# Reading a Nanobody Interface, One Substitution at a Time

The target is a CARD domain-containing protein from Rhabditidae; the sequence shown may be one domain of it.

Target sequence: MAVSCSQAVADIRATQAQHLDSLRPTLHGLNIKDIVPILVARNVLKSYEMGAVYSKDSIEAQVDVLIALLKTKSHWIGPLTDALIRNGQAPVAKKLLELQANA

Starting nanobody, numbered sequentially along the chain: QVQLVQSGGGLVQAGGSLRLSCAASVRLSDIAAMGWYRQAPGKQRELVADINFVGVPEYADSGKGRFTISRDNAKNTVYLQMNRLKPEDTAVYYCHALALDAKLGEAWGQGTQVTVSS

Backbone model:
């Protein structure tokens, strides 16, 4: 099968971006200050990016920036599922892992 | 739909430098991450560098220390400065953008050949 060079391989981040949008209600219901430091500790986000999240004036804007930042990372699922489990969201974490496995 | 127009590239001797440019059809604030991949003959397309909407860059090991990615928000353009080029940097370089809106997905530029002669 011949695939053109300009469209040969989709970025994994593009295929996973919809899963991040689906997490907005869950993240809205959590205190993201319990989530974001785990993501920094697991080397998904840099400290500058954590600052970008906290700089927003509302929880809605902070969740939006967090989701947008995670869309730019290729290895967010493991660390985010860990953070979700630690914050009482094991069913959401399990569903997210299943969605990736079936993709 | 995001469209990307590349410029730059060409033939250069080893040790030389090139700057690649990529202009987006939308504001860079609507792009989650933008940067370059490259593909040498017989190889898989690989990330070279990208920079996200808050200005944090990521670099592949092959170009770390030699390549610098930057943004000019006023021109909706990203730049890849490639220094100390090596023959193994020879490839087609593709600009890539990942839209913040997942429905828009990703976009690719037309590709530009970079050839580094010894």
């Amino acid at each position: 099968m011949a695939v053109s060079c300009s469209q040969a391989v989709a970025d994994i981040r593009a295929t996973q971006a919809q899963h991040l949008d689906s997490l907005r209600p869950t993240l809205h219901g959590l205190n993201i200050k319990d989530i974001v430091p785990i993501l920094v500790a697991r080397n998904v986000l840099k400290s500058y990016e954590m600052g970008a999240v906290y700089s927003k004036d509302s929880i809605e804007a902070q969740v939006d920036v967090l989701i947008a930042l995670l869309k730019t990372k290729s290895h967010w699922i493991g660390p985010l599922t860990d953070a979700l489990i630690r914050n009482g969201q094991a069913p959401v974490a399990k569903k997210l892992l299943e969605l990736q496995a079936n993709a | 739909q995001v469209q990307l127009v590349q410029s730059g590239g060409g033939l250069v001797q080893a040790g030389g430098s090139l700057r690649l440019s990529c202009a987006a059809s939308v504001r860079l604030s609507d792009i989650a991450a933008m940067g370059w991949y490259r593909q040498a003959p017989g190889k898989q397309r690989e990330l070279v560098a990208d920079i996200n909407f808050v200005g944090v860059p990521e670099y592949a090991d092959s170009g770390k220390g030699r390549f610098t990615i930057s943004r000019d928000n006023a021109k909706n353009t990203v730049y890849l400065q490639m220094n100390r080029l090596k023959p193994e940097d020879t490839a087609v370089y593709y600009c890539h953008a990942l839209a913040l809106d997942a429905k828009l997905g990703e976009a690719w530029g037309q590709g530009t050949q970079v050839t580094v002669s010894s």

Every structure here, and every gain, loss or tie, is a computational estimate, not a laboratory measurement.

## Trial 1: V56->T

What happens when V56, in CDR2 of the starting nanobody, becomes threonine?

Prediction: the modelled interaction gets stronger, so T56 is carried forward. V56 packs against the target's K46, Y48 and E49. T56 keeps the contacts with Y48 and E49 and adds hydrogen bonds to both, while the contact with K46 goes. Elsewhere, the binder's V54 loses Y48 and its Y94 loses C5. A likely reason for the gain is that threonine is close to valine in size but carries a hydroxyl, which suits polar neighbors.

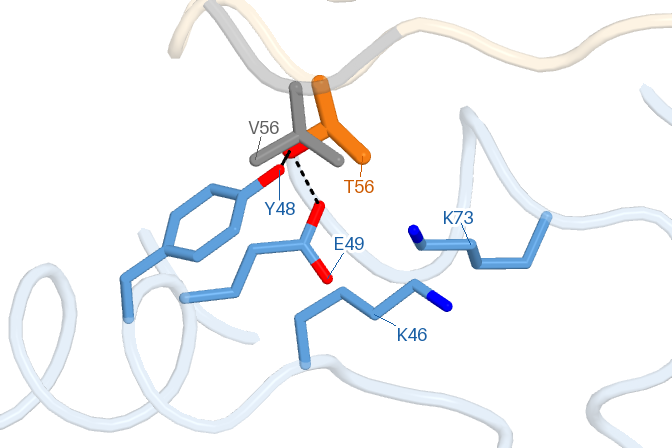
Close-up of V56->T, with the old side chain gray, the new one orange, and target residues K46, Y48, E49 and K73 blue. Dashes in these pictures mark polar contacts in a single prediction; the text goes by what most predictions agree on, which may be fewer bonds.

## Trial 2: V54->N and E106->V

How does the best design so far respond when V54 in CDR2 becomes asparagine and E106 in CDR3 becomes valine?

Prediction: the modelled interaction gets far weaker, and both substitutions are dropped. Before the change, V54 packs on the target's L69, while E106 sits near D11, a residue of the same negative charge. Afterwards the model settles on no reliable binding arrangement, so there are no new contacts to compare. Placing a polar asparagine against greasy L69 may be part of the trouble, but the two substitutions were made together and the blame cannot be divided.

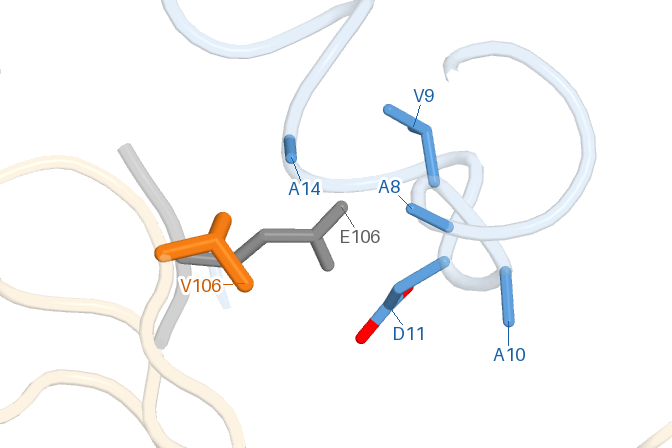
Close-up of E106->V, with the variant laid onto the earlier design's pose and target residues A8, V9, A10, D11 and A14 drawn.

## Trial 3: D50->I and H96->K

What if D50 in CDR2 becomes isoleucine while H96 in CDR3 becomes lysine?

Prediction: the modelled interaction gets far weaker, and the best design so far is kept. D50 forms a salt bridge with the target's R13, and H96 packs on D11. The variant gives no trustworthy pose in which to look for replacements. Isoleucine has no charge to offer R13, which probably matters, though the contribution of H96->K remains unknown.

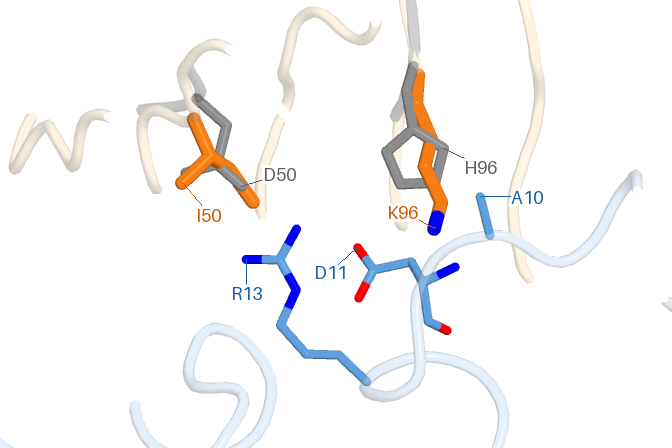
Close-up of D50->I and H96->K, with the variant laid onto the earlier design's pose and target residues A10, D11 and R13 drawn.

## Trial 4: A33->M and L100->Q

Now take A33 in CDR1 to methionine and L100 in CDR3 to glutamine. Which way does the prediction move?

Prediction: the modelled interaction gets stronger, and M33 and Q100 both join the best design so far. M33 packs on the target's T72, just as A33 does. L100 packs on A68 and its backbone hydrogen-bonds to K71; Q100 keeps only the backbone bond. The binder's F53 also loses T72, and T56 loses its packing on E49 in this model. The listed contacts shrink while the prediction improves, so they do not explain the gain, nor do they show which substitution brings it.

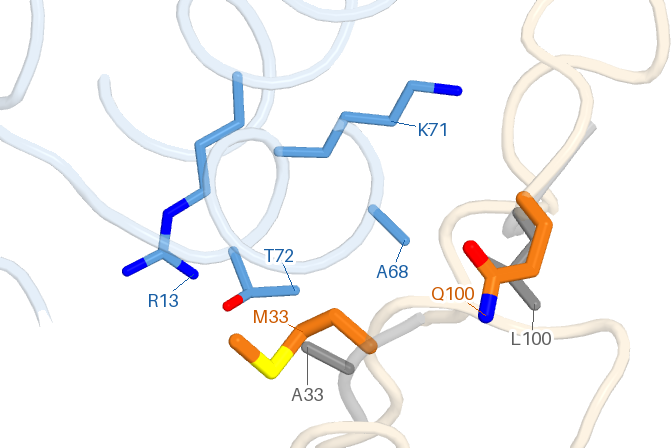
Close-up of L100->Q and A33->M, with target residues R13, A68, K71 and T72 drawn.

## Trial 5: D50->S and F53->W

Two CDR2 positions change here: D50 becomes serine and F53 becomes tryptophan. What follows?

Prediction: the modelled interaction gets far weaker, and neither substitution is kept. In the best design so far, D50 holds its salt bridge with the target's R13, and F53 packs on A68 and L69. The variant yields no dependable pose. Serine is uncharged and cannot make that salt bridge, a plausible cause, but the larger tryptophan could be equally responsible.

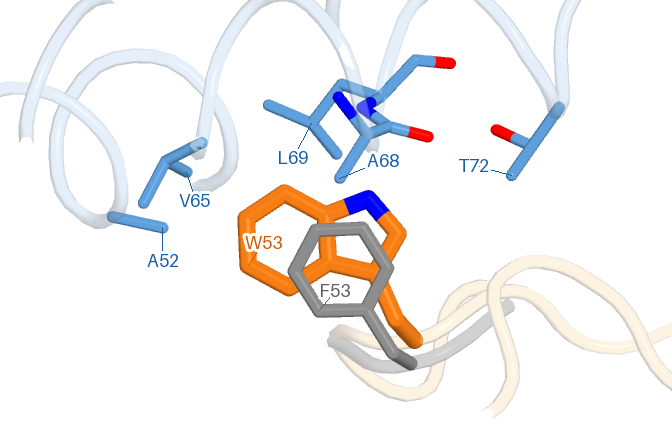
Close-up of F53->W, with the variant laid onto the earlier design's pose and target residues A52, V65, A68, L69 and T72 drawn.

## Trial 6: N52->M

What does methionine do in place of N52, in the middle of CDR2?

Prediction: the modelled interaction gets far weaker, so N52 stays. Its side chain hydrogen-bonds to the target's E49 and T72 and also packs on T72. With M52, the binding arrangement can no longer be predicted with confidence. This is a single substitution, so the loss belongs to it alone. The likely reason is that methionine cannot replace asparagine's hydrogen bonds.

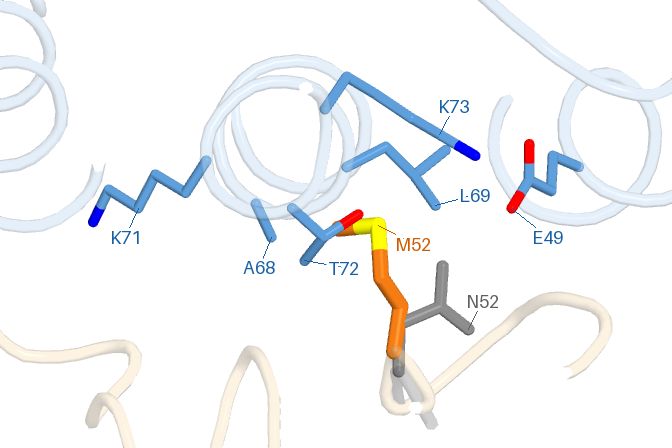
Close-up of N52->M, with the variant laid onto the earlier design's pose and target residues E49, A68, L69, K71, T72 and K73 drawn.

## Trial 7: F53->V and T56->S

Suppose CDR2 takes two smaller side chains, with F53 becoming valine and T56 becoming serine. Does the interface hold?

Prediction: the modelled interaction gets far weaker, and the best design so far is unchanged. F53 packs on the target's A68 and L69, whereas V53 has only a marginal contact with A68. S56 keeps the hydrogen bonds to Y48 and E49 and adds one to K46. Some contacts appear elsewhere, such as M33 with R13, while others go, including N52's hydrogen bond to T72. The smaller valine probably fills less of the greasy surface, although the serine has not been tested apart from it.

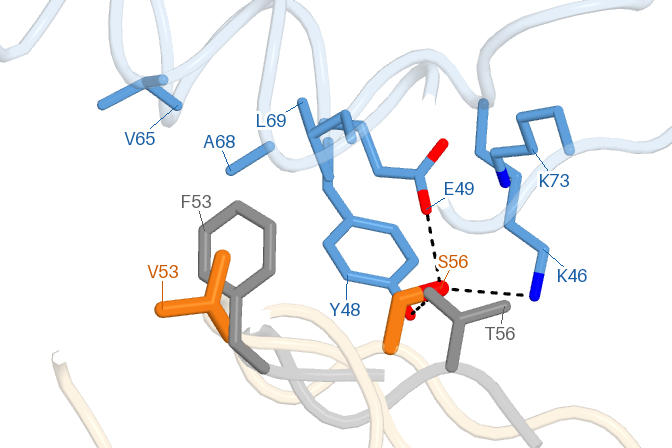
Close-up of T56->S and F53->V, with target residues K46, Y48, E49, V65, A68, L69 and K73 drawn.

## Trial 8: N52->S and E106->V

What if N52 in CDR2 becomes serine and E106 in CDR3 becomes valine?

Prediction: the modelled interaction gets weaker, and both substitutions are set aside. S52 still packs on the target's T72 but loses N52's hydrogen bonds to E49 and T72. V106 removes the negative charge near D11, yet touches A10 and A14 only lightly. The binder's Y37 also loses A10, and V54 loses E49. The missing hydrogen bonds offer a reasonable explanation, but E106->V may contribute too.

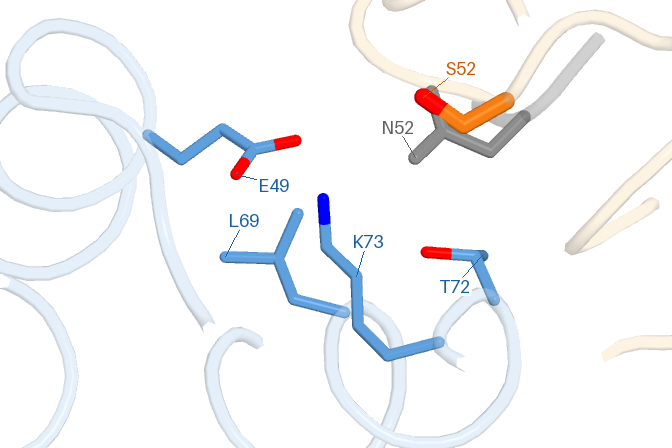
Close-up of N52->S, with target residues E49, L69, T72 and K73 drawn.

## Trial 9: D50->E and L98->I

D50 in CDR2 becomes glutamate, and L98 in CDR3 becomes isoleucine. Are these close relatives good substitutes?

Prediction: the modelled interaction gets far weaker, so D50 and L98 remain. E50 still forms the salt bridge with the target's R13. I98 packs on R13 but loses L98's contact with A14. Nearby, the binder's W108 exchanges A10 for Q7, and T56 regains packing on E49. These modest shifts do not account for so large a drop. They do show that keeping the salt bridge is not enough to protect this pair of substitutions.

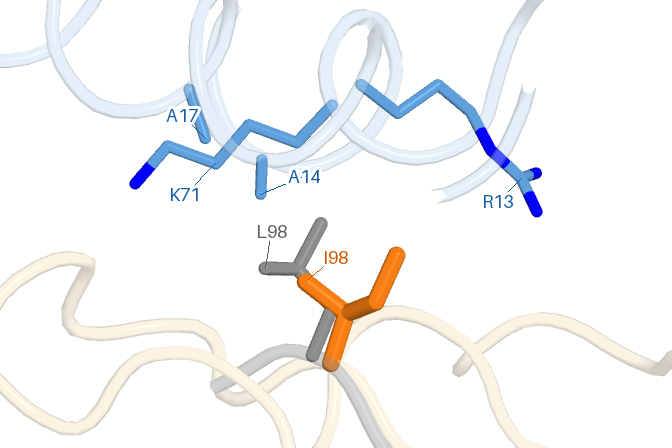
Close-up of L98->I, with target residues R13, A14, A17 and K71 drawn.

## Trial 10: A102->L

How well does CDR3 accommodate leucine in place of A102?

Prediction: the modelled interaction gets weaker, and A102 is retained. A102 packs on the target's A17, Q18 and D21, and its backbone hydrogen-bonds to D21. L102 keeps only the packing on D21. The binder's E58 gains a salt bridge with R13, and D101 is no longer close to like-charged D21, but L98 loses A14. Leucine is probably too large to sit as closely here as alanine does.

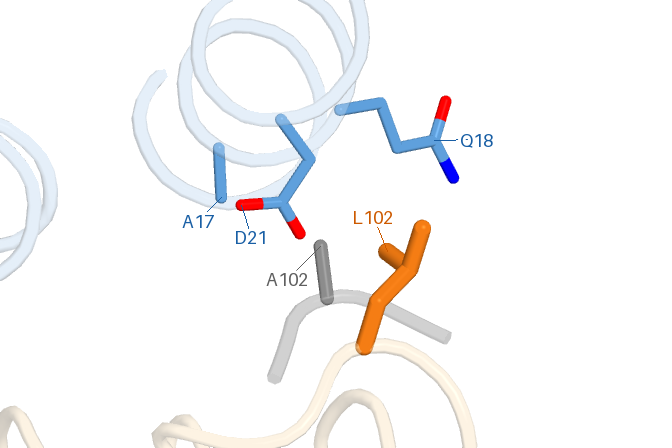
Close-up of A102->L, with target residues A17, Q18 and D21 drawn.

## Trial 11: P57->R and E106->T

What changes when P57 in CDR2 becomes arginine and E106 in CDR3 becomes threonine?

Prediction: the modelled interaction gets stronger, and R57 and T106 are carried forward. Neither P57 nor R57 has a steady contact with the target. E106 lies near the target's D11, negative beside negative; T106 is neutral and lightly touches A14. The binder's L98 shifts from R13 to K71. Relief of the charge repulsion at D11 is a sensible explanation, but R57 may also help in a way the contacts do not reveal.

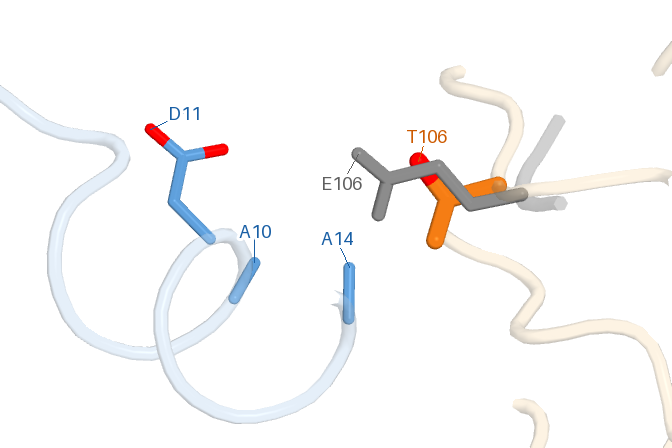
Close-up of E106->T, with target residues A10, D11 and A14 drawn.

## Trial 12: F53->I and T56->Y

Can CDR2 take isoleucine at F53 together with tyrosine at T56?

Prediction: the modelled interaction gets far weaker, and the best design so far stands. F53 packs on the target's A68 and L69; T56 packs on and hydrogen-bonds to Y48 and E49. The variant has no pose firm enough to interpret. Tyrosine is much larger than threonine and may crowd its neighbors, but the loss of the aromatic ring at 53 is an equally open explanation.

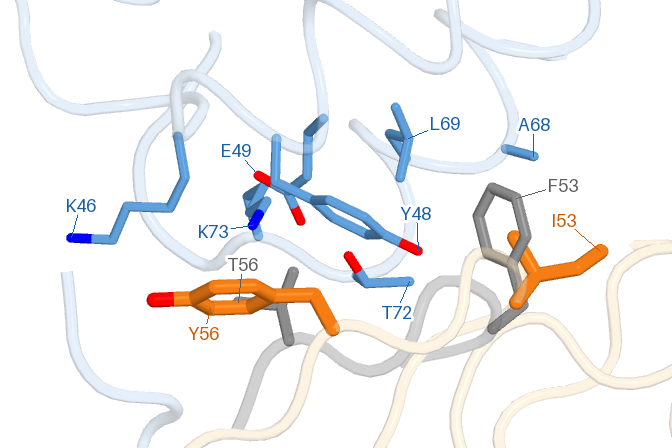
Close-up of T56->Y and F53->I, with target residues K46, Y48, E49, A68, L69, T72 and K73 drawn.

## Trial 13: T56->A and L98->F

What if T56 in CDR2 becomes alanine and L98 in CDR3 becomes phenylalanine?

Prediction: the modelled interaction gets far weaker, and both substitutions are rejected. T56's side-chain hydrogen bonds to the target's Y48 and E49 disappear. A56 still packs on both, adds K46, and makes a backbone hydrogen bond to Y48. F98 keeps K71 but loses A17, while Q100 loses its backbone bond to K71. Alanine has no hydroxyl with which to make T56's bonds, which probably costs something; the share due to F98 is unresolved.

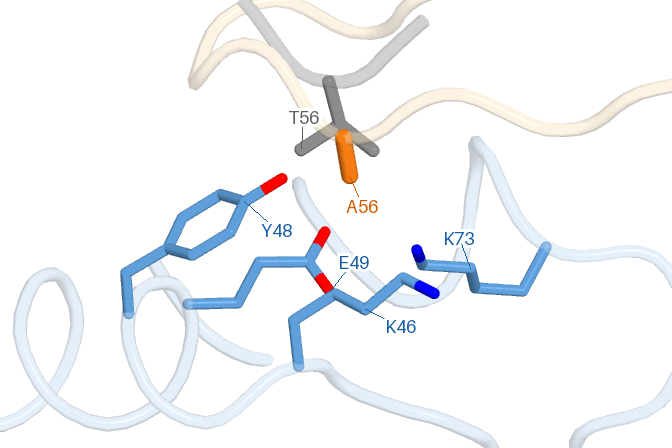
Close-up of T56->A, with target residues K46, Y48, E49 and K73 drawn.

## Trial 14: F53->Y and Q100->F

Where does the nanobody settle if F53 in CDR2 becomes tyrosine and Q100 in CDR3 becomes phenylalanine?

Prediction: the modelled interaction gets far weaker, and the best design so far is kept. The pose itself changes. F53 had packed on the target's A68 and L69, and Q100's backbone had bonded to K71. Now Y53 packs on K94, L97 and E98 and hydrogen-bonds to E98, while F100 packs on K94 and L97. Because the binder sits differently, these contacts cannot be compared one for one, and neither substitution can be singled out.

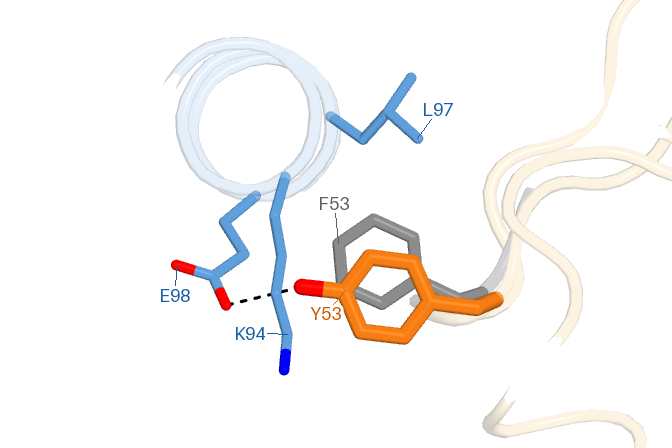
Close-up of F53->Y, with the old binder laid onto the new pose and target residues K94, L97 and E98 drawn.

## Trial 15: A102->V

Position 102 in CDR3 changes again, this time from alanine to valine. What does the prediction say?

Prediction: the modelled interaction stays about the same, so A102 remains in the best design so far. V102 still packs on the target's A17, Q18 and D21, although the backbone hydrogen bond to D21 is lost. The binder's R45 gains a contact with Q7. Valine is smaller than leucine, which may be why it keeps packing that L102 loses.

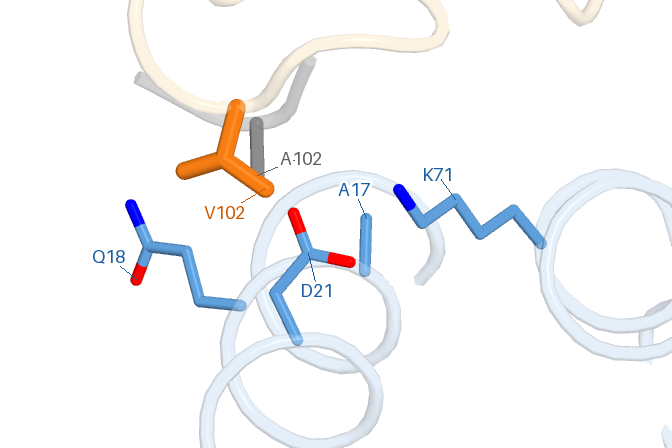
Close-up of A102->V, with target residues A17, Q18, D21 and K71 drawn.

## Trial 16: F53->I and V54->I

What happens when two neighbors in CDR2, F53 and V54, both become isoleucine?

Prediction: the modelled interaction gets far weaker, and neither substitution is carried forward. F53's packing on the target's A68 and L69 dwindles to a faint contact with A68. I54 reaches more than V54 did, adding Y48 and A52 to E49 and L69, and the binder's E58 gains a salt bridge with K46. Those additions do not rescue the prediction. Loss of the large aromatic side chain at 53 is the likelier cause, but the pair was never separated.

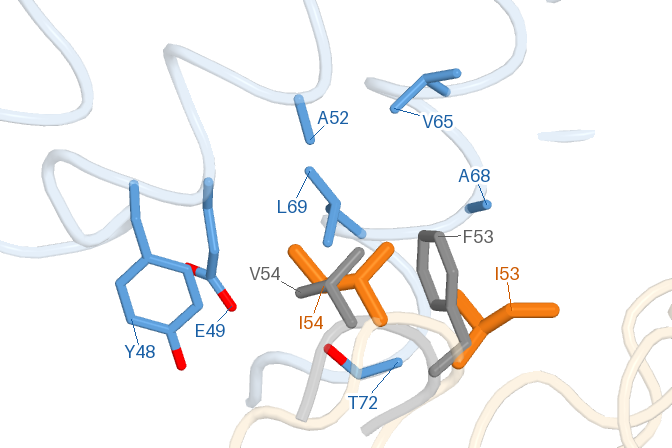
Close-up of V54->I and F53->I, with target residues Y48, E49, A52, V65, A68, L69 and T72 drawn.

## Trial 17: A32->Y and T106->D

What if A32 in CDR1 becomes tyrosine and T106 in CDR3 becomes aspartate?

Prediction: the modelled interaction gets weaker, and A32 and T106 stay. A32 makes only slight contact with the target's A68 and T72, whereas Y32 packs on A68 and K71 and hydrogen-bonds to K71. Meanwhile D106 places a negative charge near D11 again, L98 loses K71, and Q100 loses its backbone bond to K71. Renewed repulsion at D11 could outweigh the new tyrosine contacts, though this trial cannot prove it.

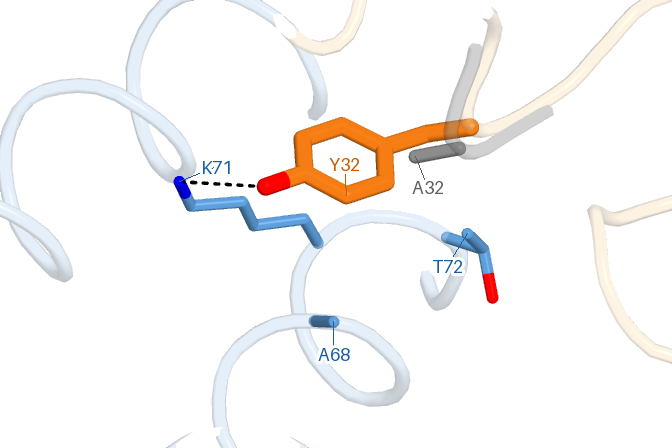
Close-up of A32->Y, with target residues A68, K71 and T72 drawn.

## The final design

The best design overall carries V56->T, A33->M, L100->Q, P57->R and E106->T, and its modelled interaction is far stronger than that of the starting nanobody.

Final nanobody sequence: QVQLVQSGGGLVQAGGSLRLSCAASVRLSDIAMMGWYRQAPGKQRELVADINFVGTREYADSGKGRFTISRDNAKNTVYLQMNRLKPEDTAVYYCHALAQDAKLGTAWGQGTQVTVSS

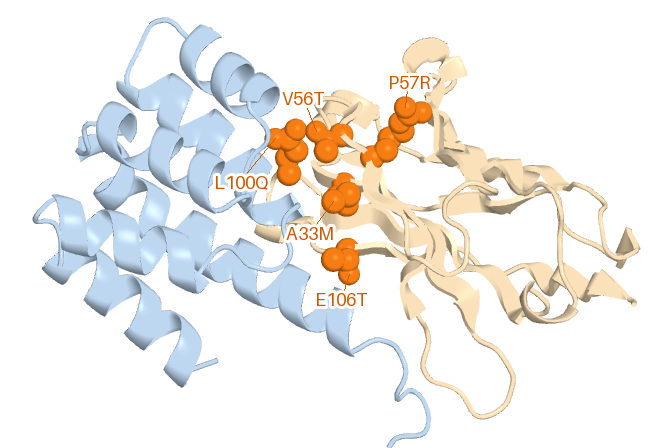
The whole final complex, with the target pale blue, the binder pale orange, and the side chains that differ from the start shown as orange spheres.

## What this target wants from a binder

The predictions favor a CDR2 that combines charge, hydrogen bonding and an aromatic side chain. At 50, keep aspartate opposite the target's R13: every replacement tried does far worse, even glutamate, which retains the salt bridge, though each came with a second substitution. At 52, keep asparagine for its hydrogen bonds to E49 and T72. Methionine alone is strongly unfavorable, and serine also loses ground in a pair.

At 53, phenylalanine against A68 and L69 is the safest choice. Tryptophan, tyrosine, valine and isoleucine all appear in much weaker designs, though always with a partner. At 54, valine is the choice to keep, with asparagine and isoleucine untested on their own. At 56, threonine improves on valine by itself, pairing small size with hydrogen bonds to Y48 and E49. Serine, alanine and tyrosine fare badly only in combinations, so their own effects remain uncertain.

In CDR3, position 102 calls for a small side chain near A17, Q18 and D21: alanine and valine are about equal, while leucine is worse. At 106, avoid a negative charge beside D11. Neutral threonine arrives with a gain, but valine does not, so neutrality alone is no guarantee. Leucine at 98 is worth keeping, with the caution that its replacements were tested only in pairs. Methionine at 33 and glutamine at 100 are favored together, for reasons the contacts leave unclear.

The broader lesson is that a longer list of contacts does not ensure a better prediction. Preserve the CDR2 core, keep tight spots small, and test paired substitutions separately before assigning credit or blame.